Design review: a nanobody against an ArsR-family transcriptional regulator from Geotalea

Target, a helix-turn-helix transcriptional regulator of the ArsR family, possibly one domain of it: MTVEEQALLIRILGHPVRLRIVTELGDRCVCVKEMWQHLCLPQAVVSQHLKVLKESGIVTARREGTRVCYSLQAELMAELVTVLSPRKVPAPCASDPSGRQ
Starting binder, a nanobody: QVQLQESGGGLVQAGGSLRLSCAASGNIGSSPFLGWYRQAPGKERELVASIVGDDETDYADSVKGRFTISRDNAKNTVYLQMNSLKPEDTAVYYCAAYLWYSSSSGGTTGGAGLYWGQGTQVTVSS

Computed backbone of the complex, before any changes:
């Protein structure tokens, strides 16, 4: 991913409702009705944010009978966690070595 | 596979207005992110206006109240209305759309990611 793509995905996650959905999902598959109940939000609101998350690739949907259940896209999330993790060695300033001294 | 083409740029006096258009060759109605970026000479590219989902708009502080992003899904087009233009708004303006496809069958075939137009020059003279 480019830095612009990383920043965009982080911006998408920066909405309180979308962040709560991601937290609700964790490492599990959670059906949408359960999410409405836990988040205490209208179905339309949760569905709108799930659409954004799905279209961005942050979540995936799976049908389980008459229910739709969601899970995090683990590979994408792992990359974003790496981007946000504290670094032990300072990163170069915009690939400019002058900032390393 | 989506191609974006900006138009509507040009030279305008300070205080004037321009309307930028971004026509897409593919369907951008399912894009979770549509945005306008700008880059002035010697500066970093910056996001100036965006739509997340259907109607979640946001603006850079420097353009808030002066610029308005909109979309017309029937025309597959994104707009940027720029009012009260200042010399500091002089830049190349780029349209961008994010697309994700759920197939992992290539990963690197250029299907997923942020797509960019070629840019349109806006010059605001004082």
């Amino acid at each position: 991913m480019t830095v612009e793509e990383q920043a965009l995905l982080i911006r998408i996650l920066g909405h309180p409702v979308r962040l709560r959905i991601v937290t609700e999902l964790g490492d599990r598959c959670v059906c949408v009705k359960e999410m409405w109940q836990h988040l205490c939000l209208p179905q339309a609101v949760v569905s709108q944010h799930l659409k954004v998350l799905k279209e961005s690739g942050i979540v995936t949907a799976r049908r389980e009978g008459t229910r739709v259940c969601y899970s995090l896209q683990a590979e994408l999330m792992a990359e974003l966690v790496t981007v946000l993790s504290p670094r032990k060695v300072p990163a170069p300033c915009a690939s400019d070595p002058s900032g390393r001294q | 596979q989506v191609q974006l083409q900006e138009s509507g740029g040009g030279l305008v006096q300070a205080g004037g207005s321009l309307r930028l258009s971004c026509a897409a060759s593919g369907n951008i109605g399912s894009s979770p992110f549509l945005g306008w970026y700008r880059q002035a000479p010697g500066k970093e590219r910056e996001l100036v206006a965006s739509i997340v989902g259907d109607d979640e708009t946001d603006y850079a502080d420097s353009v808030k109240g002066r610029f308005t992003i909109s979309r017309d899904n029937a025309k597959n087009t994104v707009y940027l209305q720029m009012n009260s233009l200042k010399p500091e708004d002089t830049a190349v303006y780029y349209c961008a759309a994010y697309l994700w496809y759920s197939s992992s069958s290539g990963g690197t075939t250029g299907g997923a990611g942020l797509y960019w137009g070629q840019g349109t020059q806006v010059t605001v003279s004082s």

Residues are numbered sequentially along each chain as shown. ArsR-family regulators typically bind DNA through a helix-turn-helix fold. Every structure and every binding effect described here is computed, and none has been measured.

The starting nanobody sits mostly on helical residues of the target. In CDR1, binder Pro32 packs against target Glu55 and Ser56, and binder Phe33 against target Leu8. CDR2 is acidic and faces a basic patch: binder Asp54, Glu56 and Asp58 form salt bridges with target Lys51, Arg18 and Arg11 respectively. In CDR3, binder Tyr98 covers target Leu8, Leu9 and Ser56, Trp100 lies on Ser56 and Gly57, and Leu114 packs on Glu5 and hydrogen-bonds to it through its own backbone. Framework Trp116 touches target Glu4.

Each mutant below is built on the parent sequence, meaning the best predicted design up to that point, and replaces it only if predicted to bind better.

It is p.Ser30Asn with p.Gly53Ser that is being evaluated, and the resulting nanobody is predicted to be a much looser binder of the target than the parent sequence. In the parent, Ser30 (CDR1) makes only slight contact with target Glu55, and Gly53 (CDR2) with target Val52. The mutant's model settles on no dependable pose, so its contacts cannot be read. Both mutations add bulk at close quarters, which may be the difficulty, but the two are not separated.

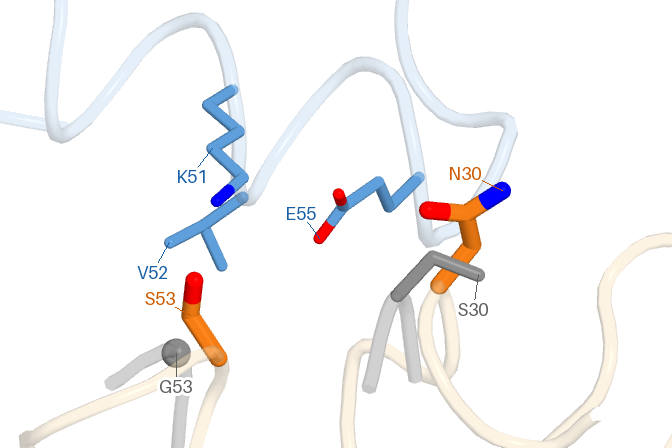
Close-up of p.Ser30Asn and p.Gly53Ser near target Lys51, Val52 and Glu55, with the old side chains gray, the new ones orange and the target's residues blue. Only one of the repeated predictions is pictured each time, with dashes for its possible hydrogen bonds; the text goes by what most predictions agree on, which may be fewer bonds.

Basically, p.Phe33Gly plus p.Gly113Ala is predicted to push binding far downward. Phe33 (CDR1) packs on target Leu8 in the parent, while Gly113 (CDR3) only grazes target Glu5. Glycine has no side chain to cover a leucine, so the loss of a large apolar group is a likely contributor. The model gives no reliable placement for the mutant, and the parent sequence stays.

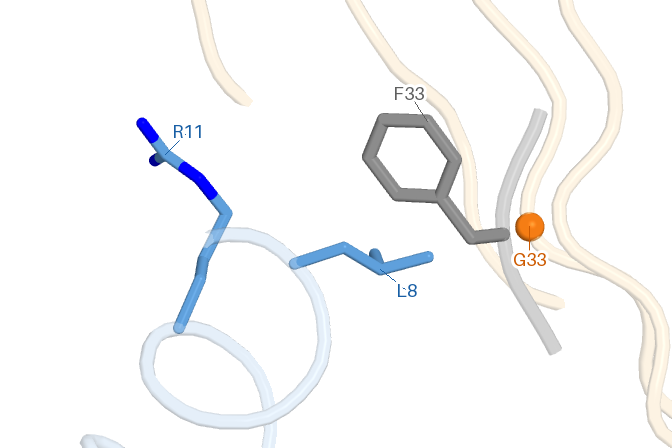
Close-up of p.Phe33Gly near target Leu8 and Arg11, with the mutant laid onto the parent's pose.

Binding to the target is what is examined for the p.Ser30Gly and p.Asp58Asn mutant, and the predicted result is a large loss relative to the parent sequence. Asp58 (CDR2) forms a salt bridge with target Arg11; Ser30 offers only a light touch on target Glu55. Asparagine is similar in size to aspartate but uncharged, so it cannot keep that salt bridge, a plausible cause of the drop. No trustworthy pose emerges to confirm it.

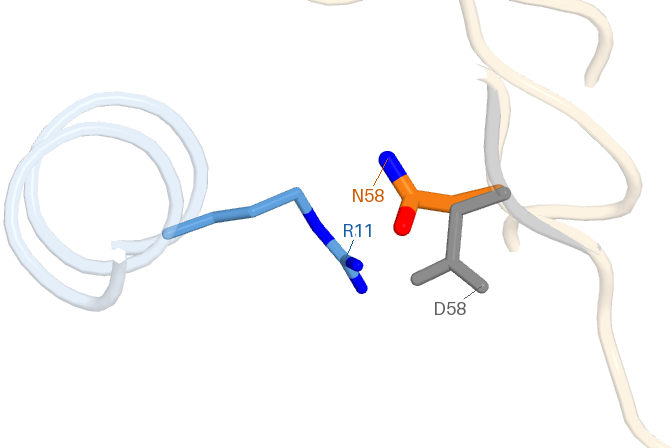
Close-up of p.Asp58Asn near target Arg11, with the mutant laid onto the parent's pose.

Summary line: p.Phe33Val, p.Asp54Trp and binding to the target. Predicted direction: downward, by a large margin. The parent's Phe33 packs on target Leu8, and its Asp54 (CDR2) pairs with target Lys51. Tryptophan carries no charge to answer that lysine, which probably hurts, though valine is also a smaller cover for the leucine. The mutant's interface is unresolved, so the blame cannot be divided.

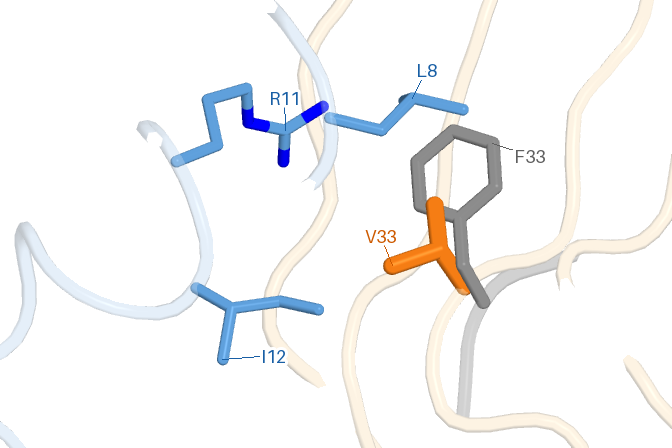
Close-up of p.Phe33Val near target Leu8, Arg11 and Ile12.

p.Pro32Asn, p.Tyr98Gln and p.Gly113Lys together appear strongly detrimental to binding in the predictions. Pro32 rests on target Glu55 and Ser56, Tyr98 covers target Leu8, Leu9 and Ser56, and Gly113 lies beside target Glu5 with little contact. Glutamine is polar and lacks an aromatic ring, so it is presumably a poor match for the two leucines. The model finds no firm pose, and three simultaneous mutations leave each one's share unknown.

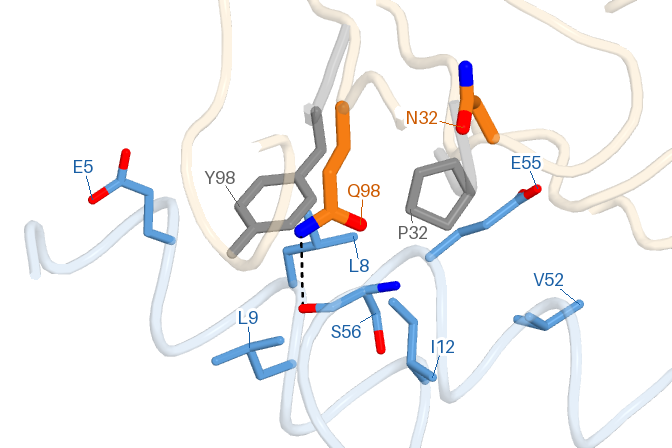
Close-up of p.Pro32Asn and p.Tyr98Gln near target Glu5, Leu8, Leu9, Ile12, Val52, Glu55 and Ser56.

The entry for p.Pro32Arg with p.Gly113Asn lists its predicted effect on binding as strongly unfavorable. Pro32 is again the residue with the real contact, on target Glu55 and Ser56; Gly113 has only its marginal one with Glu5. Arginine might have been expected to suit the nearby glutamate, yet any such benefit does not show. The long, charged side chain may simply not fit where a compact proline sat, but the uncertain pose leaves this open.

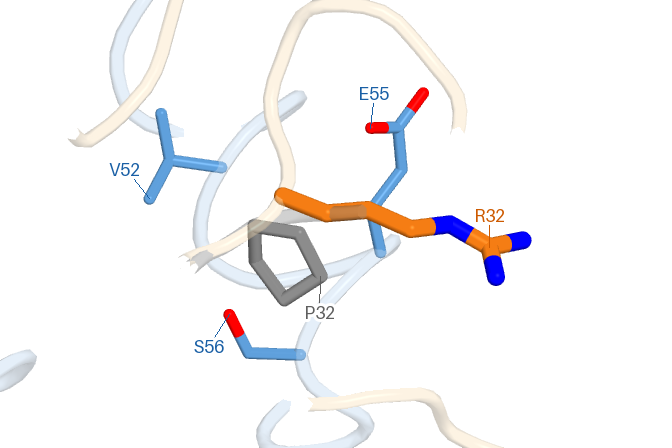
Close-up of p.Pro32Arg near target Val52, Glu55 and Ser56.

It is p.Ser31Ala with p.Val52Ile that is being evaluated, and the resulting nanobody is predicted to be a tighter binder of the target than the parent sequence. In CDR2, Val52 only brushes target Ile12, Arg18 and Val52; isoleucine at that position packs on target Arg11 and Ile12. In CDR1, Ser31 gives up a faint contact with target Glu55 and Ala31 makes no steady one. The slightly larger aliphatic side chain plausibly fills space better, although the mutations were not tested apart. Both are carried forward in the new parent sequence.

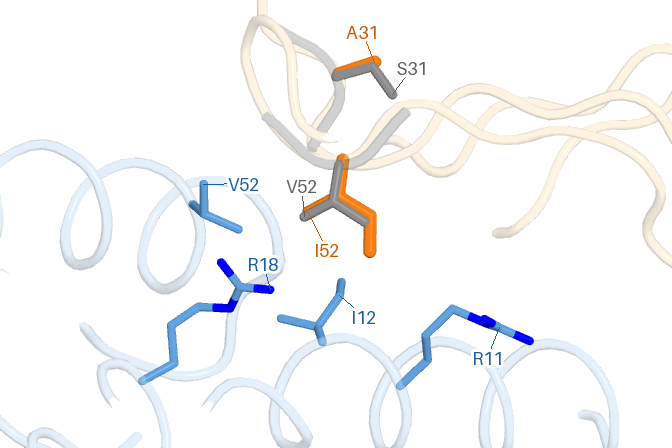
Close-up of p.Ser31Ala and p.Val52Ile near target Arg11, Ile12, Arg18 and Val52.

Basically, p.Phe33Ile plus p.Thr108Leu is predicted to push binding far downward. Ile33 still packs on target Leu8 and adds Ile12, but Leu108 (CDR3) loses the contacts Thr108 had with target Thr60 and Gln73. Elsewhere, the salt bridges from binder Asp54 to target Lys51 and from Asp58 to Arg11 disappear, as does the packing of Ile52 on Ile12. A hydrogen bond from binder Ser50 to Arg11 and packing of Leu114 on Leu8 are gained. The two lost charge pairs probably outweigh these gains.

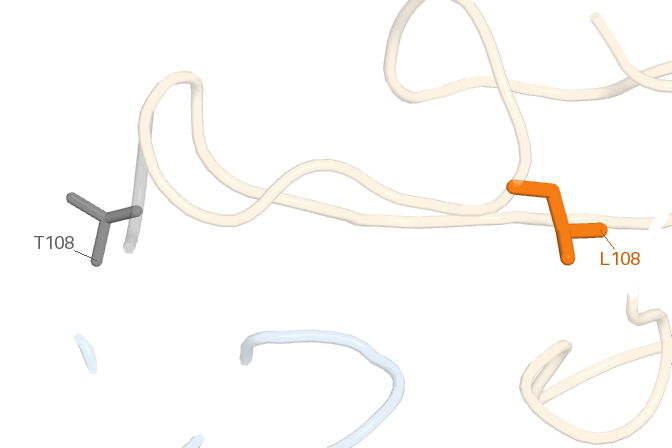
Close-up of p.Thr108Leu, with the old binder laid onto the new pose and no target residue close enough to be drawn.

Binding to the target is what is examined for the p.Pro32Ser, p.Ile52Lys and p.Gly53Glu mutant, and the predicted result is a large loss relative to the parent sequence. The parent's Ile52 packs on target Arg11 and Ile12, Pro32 on Glu55 and Ser56, and Gly53 barely meets target Val52. Lysine brings positive charge towards an arginine, so repulsion is a reasonable suspicion. The pose is too uncertain to test it or to single out one mutation.

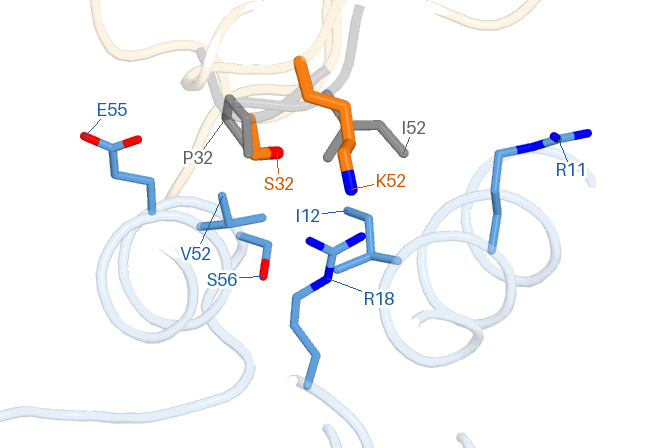
Close-up of p.Pro32Ser and p.Ile52Lys near target Arg11, Ile12, Arg18, Val52, Glu55 and Ser56, with the mutant laid onto the parent's pose.

Summary line: p.Tyr98Phe, p.Trp100Tyr, p.Ala112Tyr and binding to the target. Predicted direction: upward, by a large margin. All three lie in CDR3. Phe98 gives up Tyr98's side-chain hydrogen bond to the backbone of target Ser56, but packs on Glu5, Leu8, Leu9 and Ile12. Tyr100 keeps Ser56 and Gly57 and adds Glu55. Tyr112 replaces a marginal alanine contact with packing on target Met1, Leu9, Ser56 and Leu76, and its side chain hydrogen-bonds to the Ser56 backbone. Elsewhere, binder Pro32 now reaches Ile12, Phe33 reaches Arg11 and Ile52 reaches Val52, while Trp116 loses Glu4. Broader aromatic cover over an apolar surface is the likely reason, shared among the three. All become part of the parent sequence.

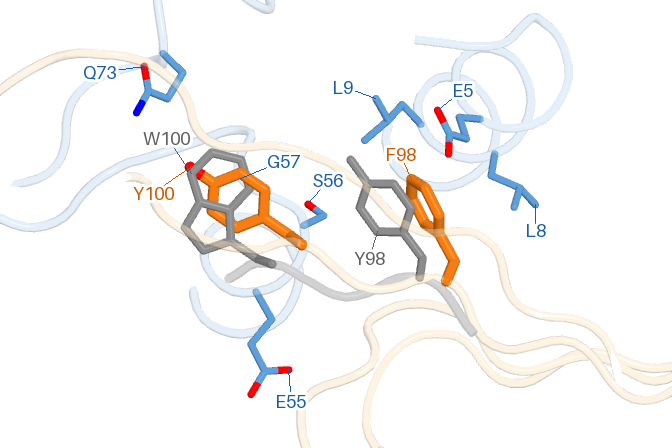
Close-up of p.Tyr98Phe and p.Trp100Tyr near target Glu5, Leu8, Leu9, Glu55, Ser56, Gly57 and Gln73.

p.Thr109Ser with p.Tyr112Arg appears detrimental to binding in the predictions. Arg112 keeps the side-chain hydrogen bond to the Ser56 backbone and the packing on target Leu76, but not the packing on Met1, Leu9 and Ser56. Ser109 loses Thr109's contact with target Glu75. Binder Phe33 and Ile52 also lose their contacts with Arg11 and Val52. Reduced apolar cover fits the result, but which mutation matters more is unclear.

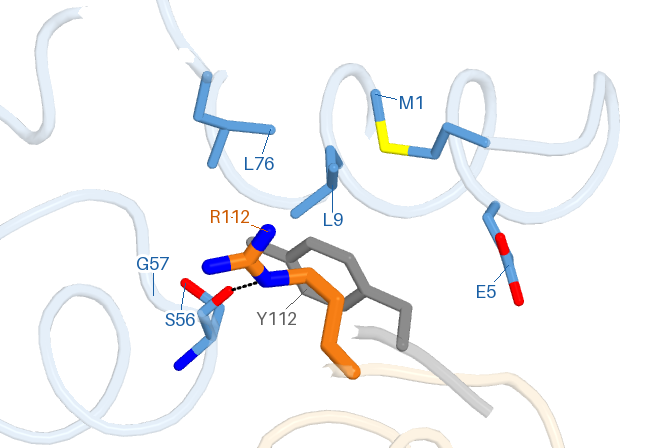
Close-up of p.Tyr112Arg near target Met1, Glu5, Leu9, Ser56, Gly57 and Leu76.

The entry for p.Tyr112Arg with p.Gly113Tyr lists its predicted effect on binding as null. Here Arg112 packs on target Leu9 and Leu76, and its side chain hydrogen-bonds to the backbones of Ser56 and Gly57. Tyr113 remains at the edge of Glu5, much as Gly113 did. The extra polar contact may offset the lost packing on Met1 and Ser56. With no predicted gain, the parent sequence is kept.

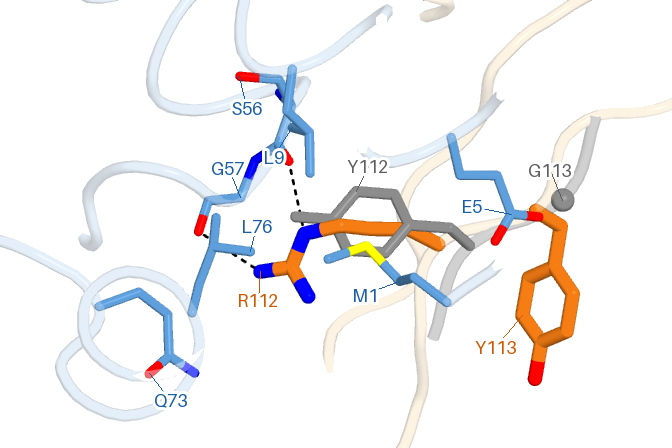
Close-up of p.Tyr112Arg and p.Gly113Tyr near target Met1, Glu5, Leu9, Ser56, Gly57, Gln73 and Leu76.

It is p.Phe33Trp, p.Ile52Met and p.Tyr100Gln that are being evaluated, and the resulting nanobody is predicted to be a much looser binder of the target than the parent sequence. The parent uses Phe33 on target Leu8 and Arg11, Ile52 on Arg11, Ile12 and Val52, and Tyr100 on Glu55, Ser56 and Gly57. Glutamine removes an aromatic ring, a possible factor, but all three positions carry contacts and the model offers no solid pose from which to choose among them.

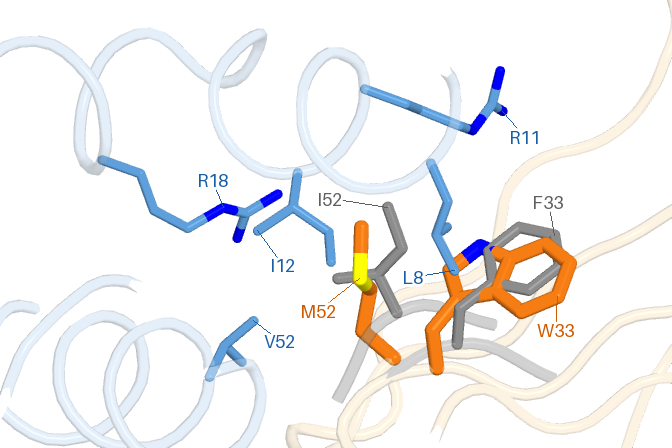
Close-up of p.Phe33Trp and p.Ile52Met near target Leu8, Arg11, Ile12, Arg18 and Val52.

Basically, p.Gly53Asp plus p.Asp58Tyr is predicted to push binding far downward. Asp58 holds the salt bridge to target Arg11, while Gly53 has only a glancing contact with target Val52. Tyrosine is bulkier and uncharged, so losing the charge pair is again a likely part of the problem. The new negative charge at position 53 evidently does not make up for it, and the pose is not dependable.

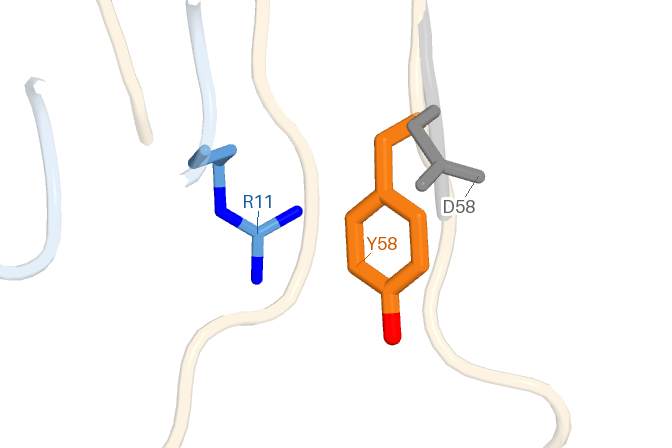
Close-up of p.Asp58Tyr near target Arg11, with the mutant laid onto the parent's pose.

Binding to the target is what is examined for the p.Tyr112His and p.Leu114Asn mutant, and the predicted result is a loss relative to the parent sequence. His112 does a fair imitation of tyrosine, packing on target Met1, Glu5, Leu9 and Leu76 and keeping the side-chain hydrogen bond to the Ser56 backbone. Asn114 merely skims Glu4, Glu5 and Leu8, where Leu114 packs on Leu8. Tyr100 also loses Glu55. A polar side chain facing a leucine is the likelier weak point, though not an isolated one.

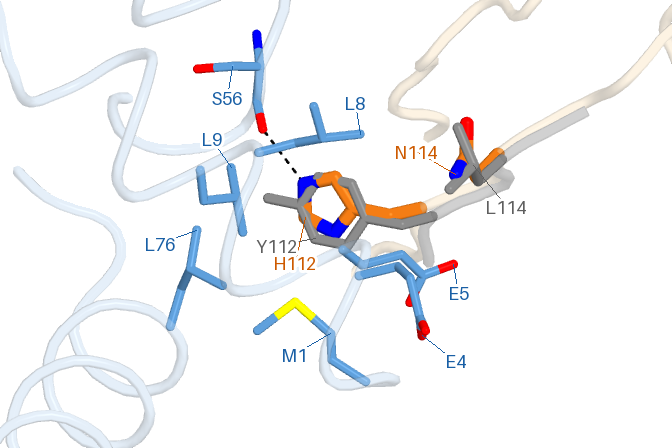
Close-up of p.Tyr112His and p.Leu114Asn near target Met1, Glu4, Glu5, Leu8, Leu9, Ser56 and Leu76.

Summary line: p.Ser30Ile, p.Pro32Lys and binding to the target. Predicted direction: downward, by a large margin. In the parent, Ser30 packs on target Glu55, and Pro32 on Ile12, Glu55 and Ser56. Lysine is long and charged where proline is compact and apolar, which may cost the contact with Ile12. No convincing pose is available, and the isoleucine may contribute as well.

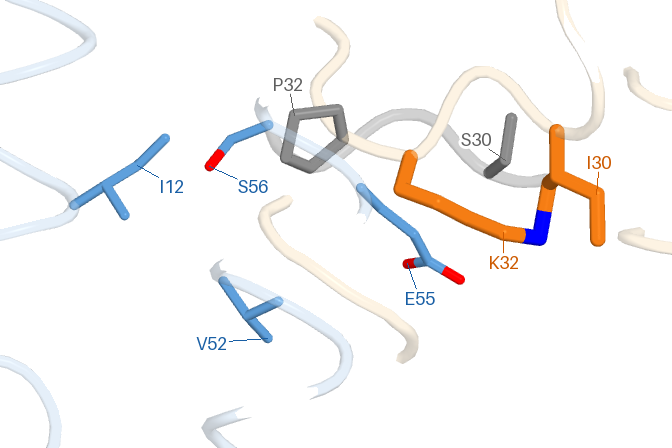
Close-up of p.Ser30Ile and p.Pro32Lys near target Ile12, Val52, Glu55 and Ser56.

p.Phe98His with p.Gly113Asn appears strongly detrimental to binding in the predictions. His98 keeps target Leu8 and gains a side-chain hydrogen bond to the Ser56 backbone, but loses Glu5, Leu9 and Ile12. Asn113 touches Glu5 as lightly as glycine did. Phe33, Ile52 and Tyr100 also lose their contacts with Arg11, Val52 and Glu55. The more polar ring probably suits this apolar patch poorly, and the added hydrogen bond does not compensate.

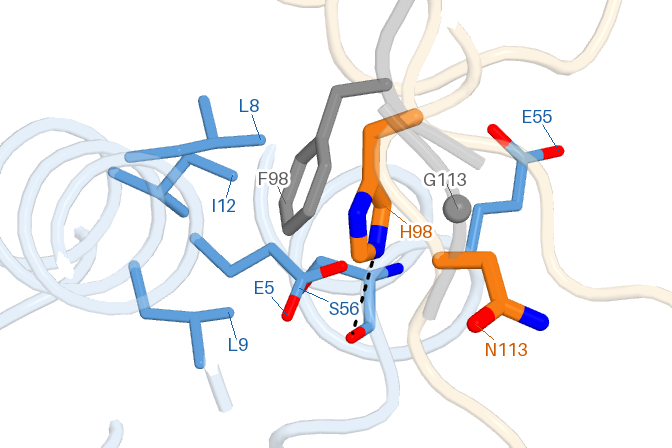
Close-up of p.Phe98His and p.Gly113Asn near target Glu5, Leu8, Leu9, Ile12, Glu55 and Ser56.

The entry for p.Gly53Ser with p.Glu56Asp lists its predicted effect on binding as strongly unfavorable. Asp56 retains the salt bridge to target Arg18, and Ser53 makes only slight contact with Gln48 and Val52. The visible losses are elsewhere: Asp54 no longer pairs with Lys51, and Ile52 no longer packs on Arg11. The missing charge pair probably matters, but the contacts do not show which mutation causes it.

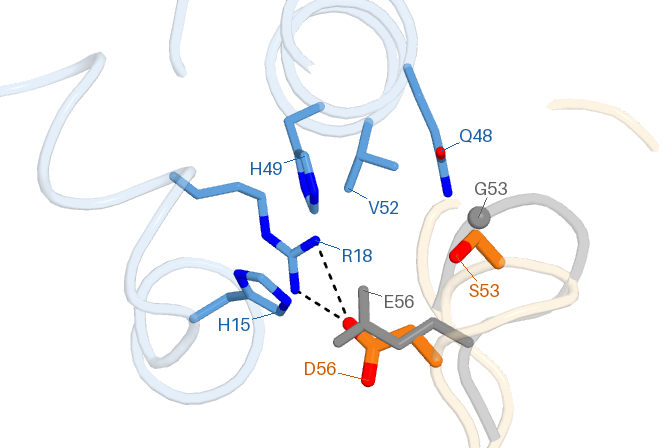
Close-up of p.Gly53Ser and p.Glu56Asp near target His15, Arg18, Gln48, His49 and Val52.

It is p.Phe98Trp, p.Tyr100Asn and p.Leu114Tyr that are being evaluated, and the resulting nanobody is predicted to be a much looser binder of the target than the parent sequence. Trp98 holds Glu5, Leu8 and Leu9 but drops Ile12. Asn100 keeps only Glu55, losing Ser56 and Gly57, while Tyr114 packs on Glu4 and Leu8. Pro32 and Phe33 lose Ile12 and Arg11. The small polar asparagine is a plausible weak spot, but the three mutations cannot be separated.

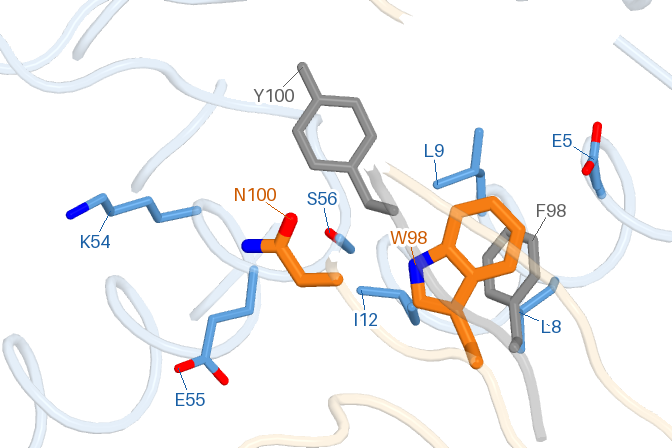
Close-up of p.Phe98Trp, p.Tyr100Asn and p.Leu114Tyr near target Glu5, Leu8, Leu9, Ile12, Lys54, Glu55 and Ser56.

The best design overall is therefore the parent sequence carrying p.Ser31Ala, p.Val52Ile, p.Tyr98Phe, p.Trp100Tyr and p.Ala112Tyr. It is predicted to bind far better than the starting nanobody, through an interface modelled with confidence.

Final binder: QVQLQESGGGLVQAGGSLRLSCAASGNIGSAPFLGWYRQAPGKERELVASIIGDDETDYADSVKGRFTISRDNAKNTVYLQMNSLKPEDTAVYYCAAFLYYSSSSGGTTGGYGLYWGQGTQVTVSS

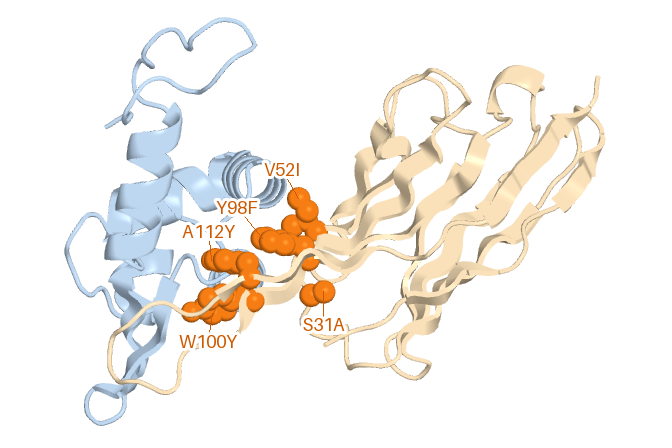
The whole final complex, with the target pale blue, the binder pale orange and the side chains that differ from the start shown as orange spheres.

What the predictions favor for this target is an apolar, largely aromatic centre beside an acidic CDR2. Phenylalanine at 98 suits the patch formed by target Glu5, Leu8, Leu9 and Ile12; glutamine, histidine and tryptophan there all came in losing combinations. Tyrosine at 100 serves Glu55, Ser56 and Gly57, and the polar replacements fared badly in company. Tyrosine at 112 is a good choice but not the only one, since arginine matched it in one pairing.

In CDR2, keep acids at 54, 56 and 58 to face Lys51, Arg18 and Arg11. Both uncharged replacements at 58 coincided with large predicted losses. Isoleucine at 52 is favored over valine, with the caveat that it arrived alongside alanine at 31; avoid lysine there.

In CDR1, keep Pro32 and Phe33: every replacement tried at either position accompanied a large loss, though never alone. Leucine at 114 looks preferable to asparagine or tyrosine, with the same reservation. Leave Gly53 small, as each larger residue there belonged to a failing combination. Gly113 touches little and tolerated tyrosine once, so it is a poor place to look for gains. Testing the mutations singly would settle most of these doubts.